# Substitutions in a nanobody modelled against a bacterial thioesterase domain-containing protein

The target is a bacterial thioesterase domain-containing protein.

Target sequence: MKHTFEQKVYYSDTDAYGVVWHGSYLRWLEMGRVEYCEDLGLNLIELEKQDIVMPVTNMNIRYKASGRLNDIVVVDTWIRKITPVTVVFEQTIKNKDSGKLFIQAEFEVVAIRNNGSLHRRMPEVLKNAFEKVLSSCPV

Starting nanobody, numbered sequentially along the chain: QVQLVESGGGLVQAGGSLRLSCAASGFTSSYSTMAWYRQAPGKEREWVAAIYRGRGRIKYADSVKGRFTISRDNAKNTVYLQMNSLKPEDTAVYYCYVVNMDHYWGQGTQVTVSA

A model of the two together, with the target as the first chain:
Amino acid sequence: MKHTFEQKVYYSDTDAYGVVWHGSYLRWLEMGRVEYCEDLGLNLIELEKQDIVMPVTNMNIRYKASGRLNDIVVVDTWIRKITPVTVVFEQTIKNKDSGKLFIQAEFEVVAIRNNGSLHRRMPEVLKNAFEKVLSSCPV
Amino acid sequence: QVQLVESGGGLVQAGGSLRLSCAASGFTSSYSTMAWYRQAPGKEREWVAAIYRGRGRIKYADSVKGRFTISRDNAKNTVYLQMNSLKPEDTAVYYCYVVNMDHYWGQGTQVTVSA
Repeated sequence: MKHTFEQKVYYSDTDAYGVVWHGSYLRWLEMGRVEYCEDLGLNLIELEKQDIVMPVTNMNIRYKASGRLNDIVVVDTWIRKITPVTVVFEQTIKNKDSGKLFIQAEFEVVAIRNNGSLHRRMPEVLKNAFEKVLSSCPV
Repeated sequence: QVQLVESGGGLVQAGGSLRLSCAASGFTSSYSTMAWYRQAPGKEREWVAAIYRGRGRIKYADSVKGRFTISRDNAKNTVYLQMNSLKPEDTAVYYCYVVNMDHYWGQGTQVTVSA
């Protein structure tokens, strides 16, 4: 299962060098991961009520090339692997028109309680949601 | 308590059209992923179309692209499936499916397409 969205580069996304500021990519990557989970039926507010939060615990980001004002970027998000306690997302950001790779990224996410302690095993609501990643059904 | 009620099924000749409806109740109307599945006799249940939360994202199975249209009315918490250019192989029980923290299925509505 892969989530894809397009994002235009605006003035506020660029830096003093005239290219996309490296932090703007991080915002778009987060949007991709959040919407991936929302497509699976997960609601962050409802998860918090069930004592479940999903922080990023590790990220690896490679800045391959620079985007510019008025580019349209394509943000792709998919799950690379699921363990009993983690989800590893893989993401890319490319120029829509040329296919030029701007970003290749990996994000490790864990399920923890509101007080910061680990769940001993992945909560059932998350397990049921991520079950669809291994099937031919998109939801 | 979540309830899903399908309607609009029936018998139609090949090339005809039907519009299925699924009214959902028992959860908030914001941001559910909604879908249609179908199951023909002797086959596994298969995905047909989905309308995801936000941004108007919609996906179709290859077998129905260009013939079926999924839509939703968020005020009524209702999802629709407009089925055009129907074929005998579209004959199945059609199930409404909603994902909102849990997975919910309707009881199904029969669609029969005669040659």

Every structure here is computed, and every binding outcome is a prediction drawn from a modelled interface rather than a measurement.

## 1. M101→L

With M101→L in CDR3, the nanobody is expected to be a weaker binder. The methionine lies against target L42, N43, E46 and L47, while its backbone hydrogen-bonds to that of target G41. The leucine variant cannot be placed reliably, but a shorter, branched side chain may follow this surface less well than flexible methionine. The starting sequence remains the working design.

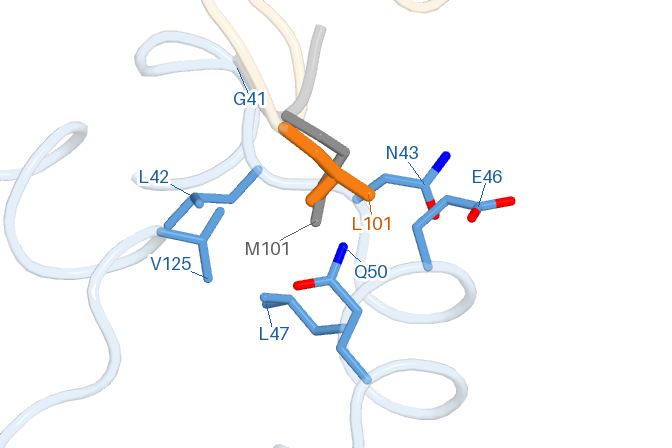
M101→L overlaid on the earlier pose, with the old side chain gray, the new one orange and target residues, including G41, L42, E46 and L47, blue. Dashes in these pictures mark polar contacts in a single prediction; the text follows the consensus of the predictions, so the two can differ.

## 2. R55→L

Predicted affinity decreases with R55→L in CDR2. The arginine rests against target F5 and forms a salt bridge with target E35. Leucine offers a nonpolar surface but no charge, so the missing ion pair is a plausible cause, although there is no dependable pose to confirm it.

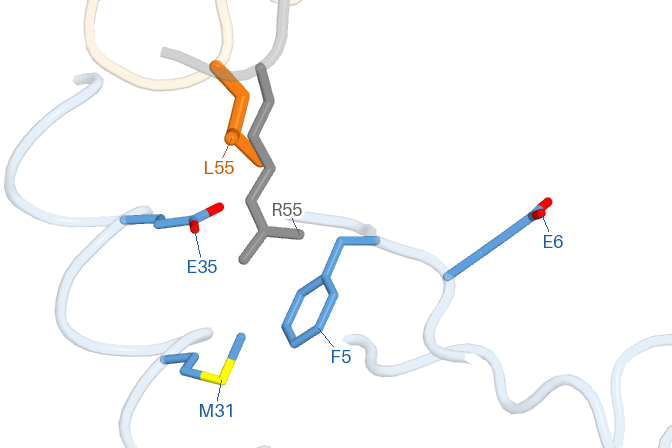
R55→L overlaid on the earlier pose, beside target F5, E6, M31 and E35.

## 3. Y52→S

The CDR2 substitution Y52→S comes out behind in the prediction. Tyrosine spans target D39 and the terminal V139. Serine is probably too small to cover the same surface, and the variant's position on the target is uncertain.

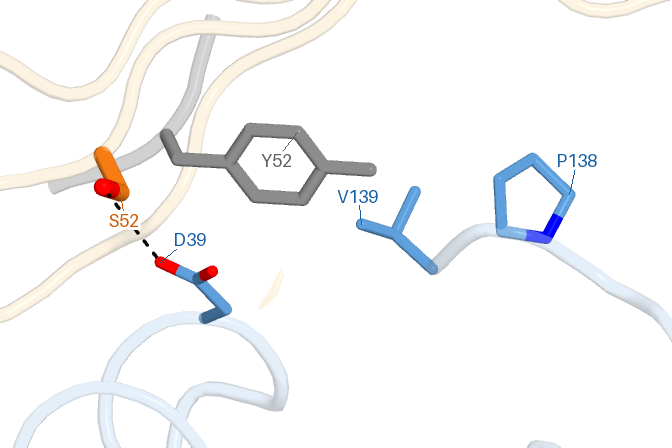
Y52→S with target D39, P138 and V139.

## 4. Y97→L and M101→Y

Together, the CDR3 substitutions Y97→L and M101→Y lower predicted affinity. One removes an aromatic ring from beside target V139, and the other puts a rigid ring where methionine meets the target patch around L42 and L47. No clear binding arrangement emerges, and the loss cannot be assigned to either substitution.

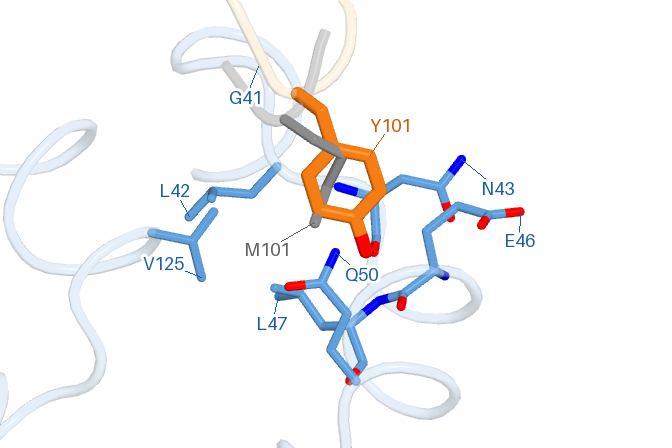
M101→Y among target residues including G41, L42, E46 and L47.

## 5. D102→G

Predicted affinity increases with D102→G in CDR3, and this variant becomes the working design. Neither residue makes a lasting contact with the target. The gains appear elsewhere, as hydrogen bonds from the backbone of binder G54 to target D39 and from binder H103 to the backbone of target N128. Glycine's flexibility, or the removal of a negative charge, may let the nanobody settle more favorably.

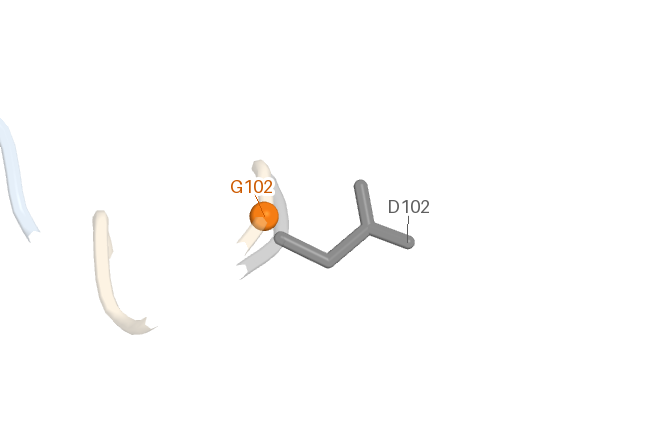
D102→G, with no target residue near enough to be drawn.

## 6. T33→H

T33→H in CDR1 is expected to give a much weaker binder. Threonine hydrogen-bonds to the backbone of target D39 and touches target V139, a double role suited to a small side chain bearing both a hydroxyl and a methyl group. The larger histidine ring may not fit here, though the variant yields no trustworthy pose.

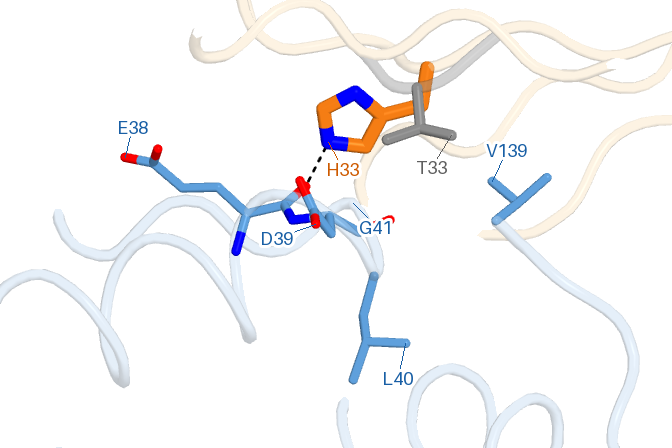
T33→H with target E38, D39, L40, G41 and V139.

## 7. M101→I

The CDR3 variant M101→I falls far behind in the prediction. In the working design, methionine reaches target V125 as well as the patch around L42 and L47. The isoleucine variant has no well-defined placement. As with leucine, a branched shape seems a poor substitute, even though the side chain remains hydrophobic.

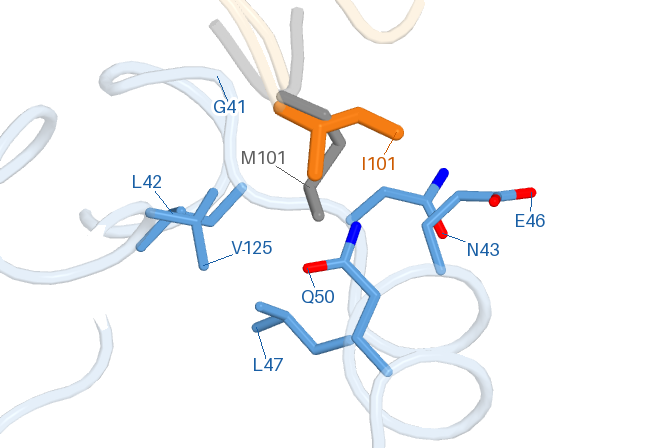
M101→I overlaid on the earlier pose, near target G41, L42, L47 and V125.

## 8. R53→K

R53→K in CDR2 leaves predicted affinity essentially unchanged and is not carried forward. Lysine still lies against target E38 but lacks the salt bridge that arginine makes with it. This suggests that the ion pair contributes little overall, as is common when water competes for charged groups.

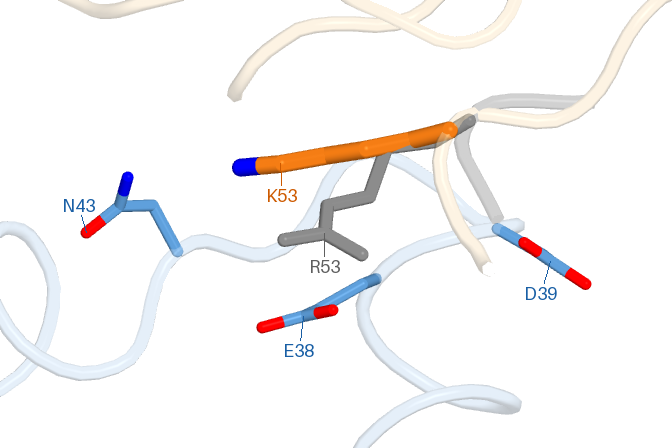
R53→K with target E38, D39 and N43.

## 9. G54→S

With G54→S in CDR2, the nanobody is expected to be a much stronger binder, and the substitution joins the working design. Glycine offers only a backbone hydrogen bond to target D39. Serine keeps it, adds side-chain hydrogen bonds to target H3 and D39, and touches target E35. The backbone of binder R53 now bonds to D39 too. A small hydroxyl group appears well matched to this polar site.

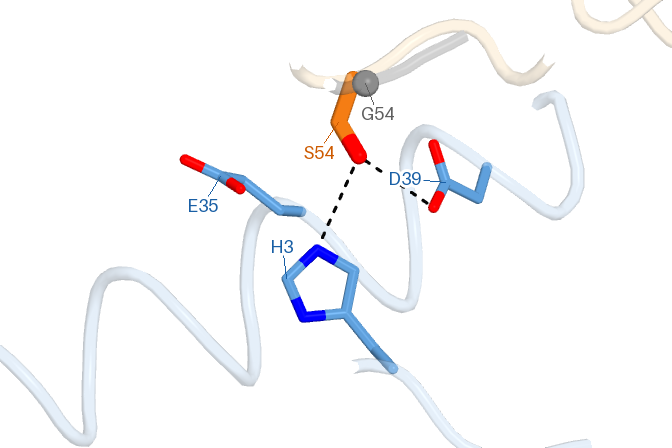
G54→S with target H3, E35 and D39.

## 10. V99→R

Predicted affinity decreases sharply with V99→R in CDR3, so the working design keeps valine in this round. Valine sits against target L40 and G41. Arginine is much longer and carries a charge that needs partners or water, but without a reliable pose the contacts cannot explain the loss.

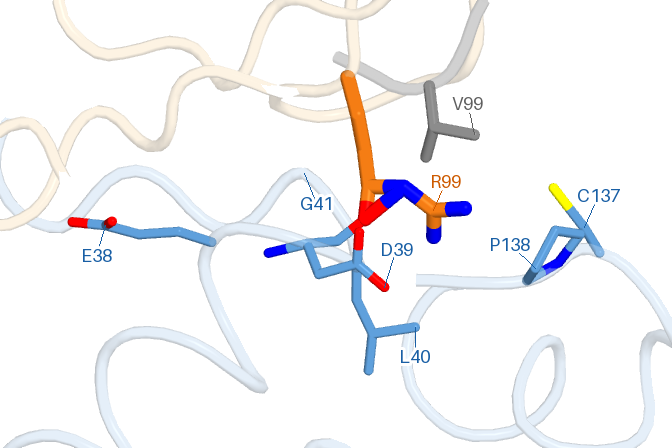
V99→R near target D39, L40, G41, C137 and P138.

## 11. M101→L

Tried again on the current working design, M101→L comes out far behind in the prediction. This time the CDR3 contacts can be compared. Leucine preserves the backbone hydrogen bond with target G41 and still touches target E46, but loses L42, N43 and L47. That supports the inference that methionine's length and flexibility matter here.

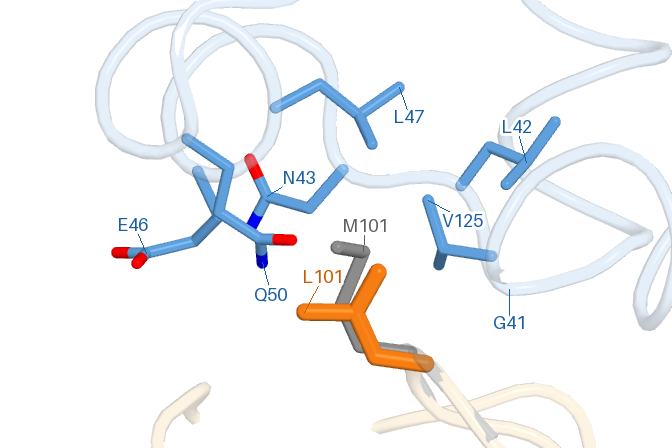
M101→L near target G41, L42, N43, E46 and L47.

## 12. R53→A and V99→R

Combining R53→A in CDR2 with V99→R in CDR3 increases predicted affinity, and both enter the working design. Alanine gives up contact with target E38 but retains the backbone hydrogen bond to target D39. The new arginine lies along target M1 and L40 and hydrogen-bonds to the backbone of target A129 and E131, whose carbonyl oxygens are natural partners for its charged tip.

Other contacts rearrange. Binder M101 moves its backbone hydrogen bond from target G41 to L40 and leaves N43, binder Y37 gains packing against target V139, and binder Y97 loses a hydrogen bond to target K132.

Since V99→R alone falls far behind on the same background, its effect depends on binder position 53. Trimming that side chain may allow an adjustment that accommodates R99, or may offset the added positive charge. R53→A is not tested alone, so its independent effect is unknown.

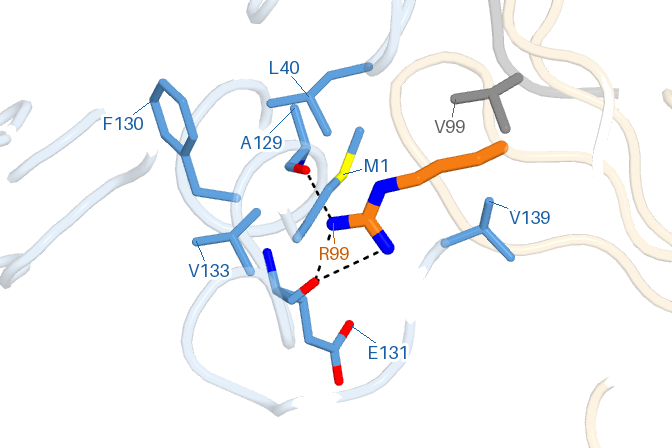
V99→R near target M1, L40, A129 and E131.

## 13. R55→H

A much weaker binder is expected from R55→H in CDR2. Arginine's contact with target F5 and salt bridge with E35 give way to a contact with target M31, and the nanobody shifts. Binder T33 trades target D39 and V139 for E38, binder Y37 leaves target C137, and binder Y31 meets target N43 and I45. Histidine is shorter and mostly uncharged, which suggests that arginine's reach and charge help hold the pose.

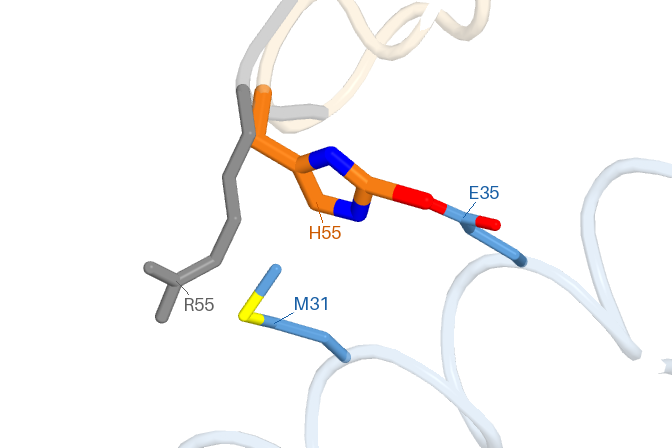
R55→H with target M31 and E35, the old binder overlaid on the new pose.

## 14. Y31→T

Y31→T in CDR1 brings a large decrease in predicted affinity. Tyrosine only grazes target E38 and threonine makes no persistent contact, so the local contacts do not explain the size of the loss. Further away, binder R99 and M101 lose their hydrogen bonds to target E131 and L40, respectively, and M101 exchanges target G41 for E46 and L47. The tyrosine may support the interface indirectly.

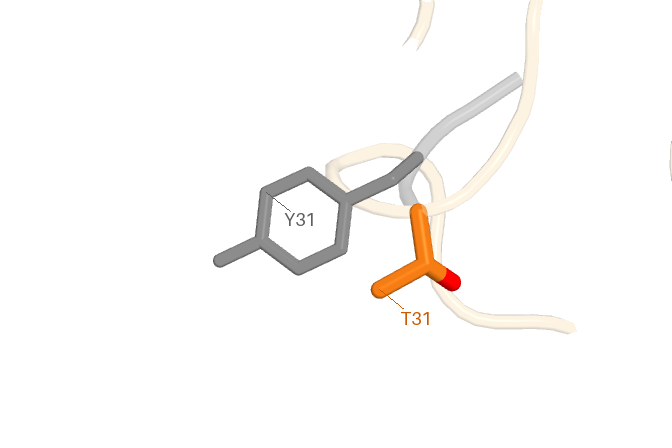
Y31→T, with no target residue close enough to appear.

## 15. S54→N

The prediction puts S54→N in CDR2 far behind the working design. Serine hydrogen-bonds to target H3 and D39 at close range. Asparagine is also polar, but its larger amide may not fit that geometry. How this variant would sit on the target is unresolved.

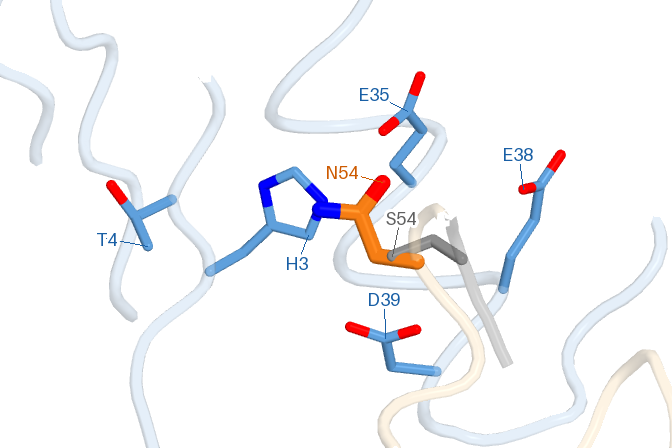
S54→N overlaid on the earlier pose, near target H3, E35 and D39.

## 16. R99→K

R99→K in CDR3 is expected to make a weaker binder. Lysine stays against target L40 but loses target M1 and the hydrogen bonds to the A129 and E131 backbone. Binder M101 returns its backbone bond to target G41, and binder T33 loses target V139. Positive charge alone seems insufficient, perhaps because arginine's broad guanidinium group can bridge acceptors that lysine's amine cannot.

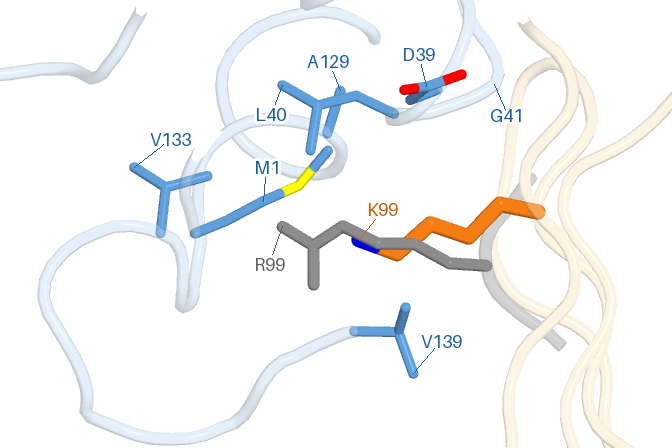
R99→K near target M1, L40, G41 and A129.

## 17. Y52→N and M101→Y

Predicted affinity decreases steeply when Y52→N in CDR2 accompanies M101→Y in CDR3. In the working design, Y52 covers target D39 and V139 and hydrogen-bonds to the backbone of target P138, while M101 fits against target G41, L42 and V125. The variant settles into no dependable pose. Losing one ring and adding the other could each be costly, but this round does not separate them.

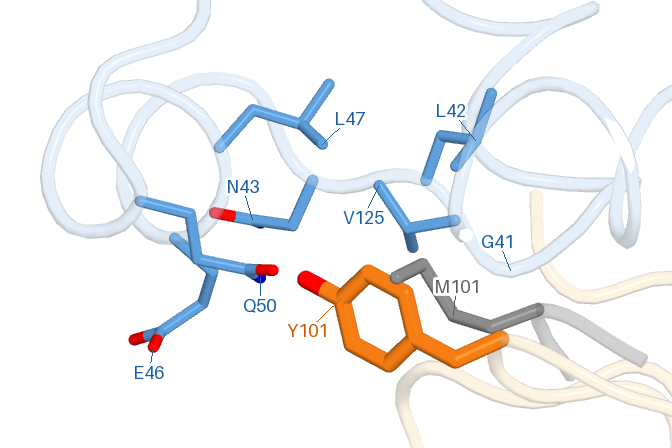
M101→Y near target G41, L42, L47 and V125.

## 18. A50→D and R55→W

The CDR2 pair A50→D and R55→W comes out far behind in the prediction, and the nanobody adopts a different pose. Alanine touches target V139, whereas aspartate brings a negative charge close to target D39. Tryptophan lies against target E30, M31 and V34, without arginine's salt bridge to target E35. Both repulsion and the lost ion pair may contribute, and neither is isolated here.

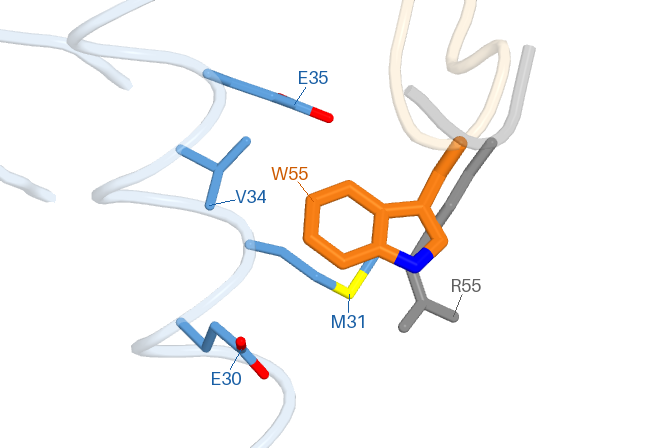
R55→W with target E30, M31, V34 and E35, the old binder overlaid on the new pose.

## The final design and what the target favors

The best design overall is the working design from round 12, carrying R53→A, G54→S, V99→R and D102→G. It is expected to be a much stronger binder than the starting nanobody, and its modelled interface is well defined.

Final sequence: QVQLVESGGGLVQAGGSLRLSCAASGFTSSYSTMAWYRQAPGKEREWVAAIYASRGRIKYADSVKGRFTISRDNAKNTVYLQMNSLKPEDTAVYYCYVRNMGHYWGQGTQVTVSA

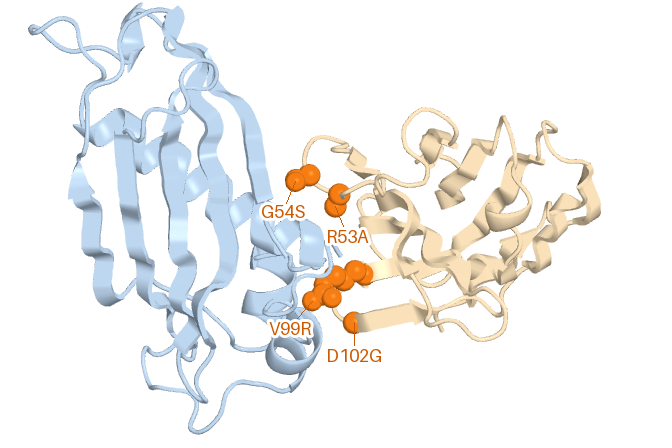
The whole final complex, with the target pale blue, the binder pale orange and side chains that differ from the start as orange spheres.

The predictions favor a binder that surrounds the target's acidic E35 and D39 with hydrogen-bond donors and positive charge. That means threonine at binder position 33, serine rather than glycine or asparagine at 54, and arginine at 55. Binder R57 also pairs with target D39, although it is never varied.

At the target's C-terminal C137, P138 and V139, the modelled interface is largely aromatic, using binder Y37, W47, Y52 and Y97 alongside the small A50. Of these, only Y52 is tested alone, and its ring is favored over serine.

In CDR3, the predictions prefer flexible, unbranched methionine at 101 and glycine over aspartate at 102. Arginine at 99 reaches the target backbone at A129 and E131, but comes out ahead only when accompanied by alanine at 53.

The predictions disfavor bulkier residues at binder positions 33 and 54, branched ones at 101, lysine in place of R99 and loss of the arginine at 55. Negative charge near target D39 is suspect, though untested in isolation. They also favor keeping binder Y31, whose importance is greater than its slight contact suggests.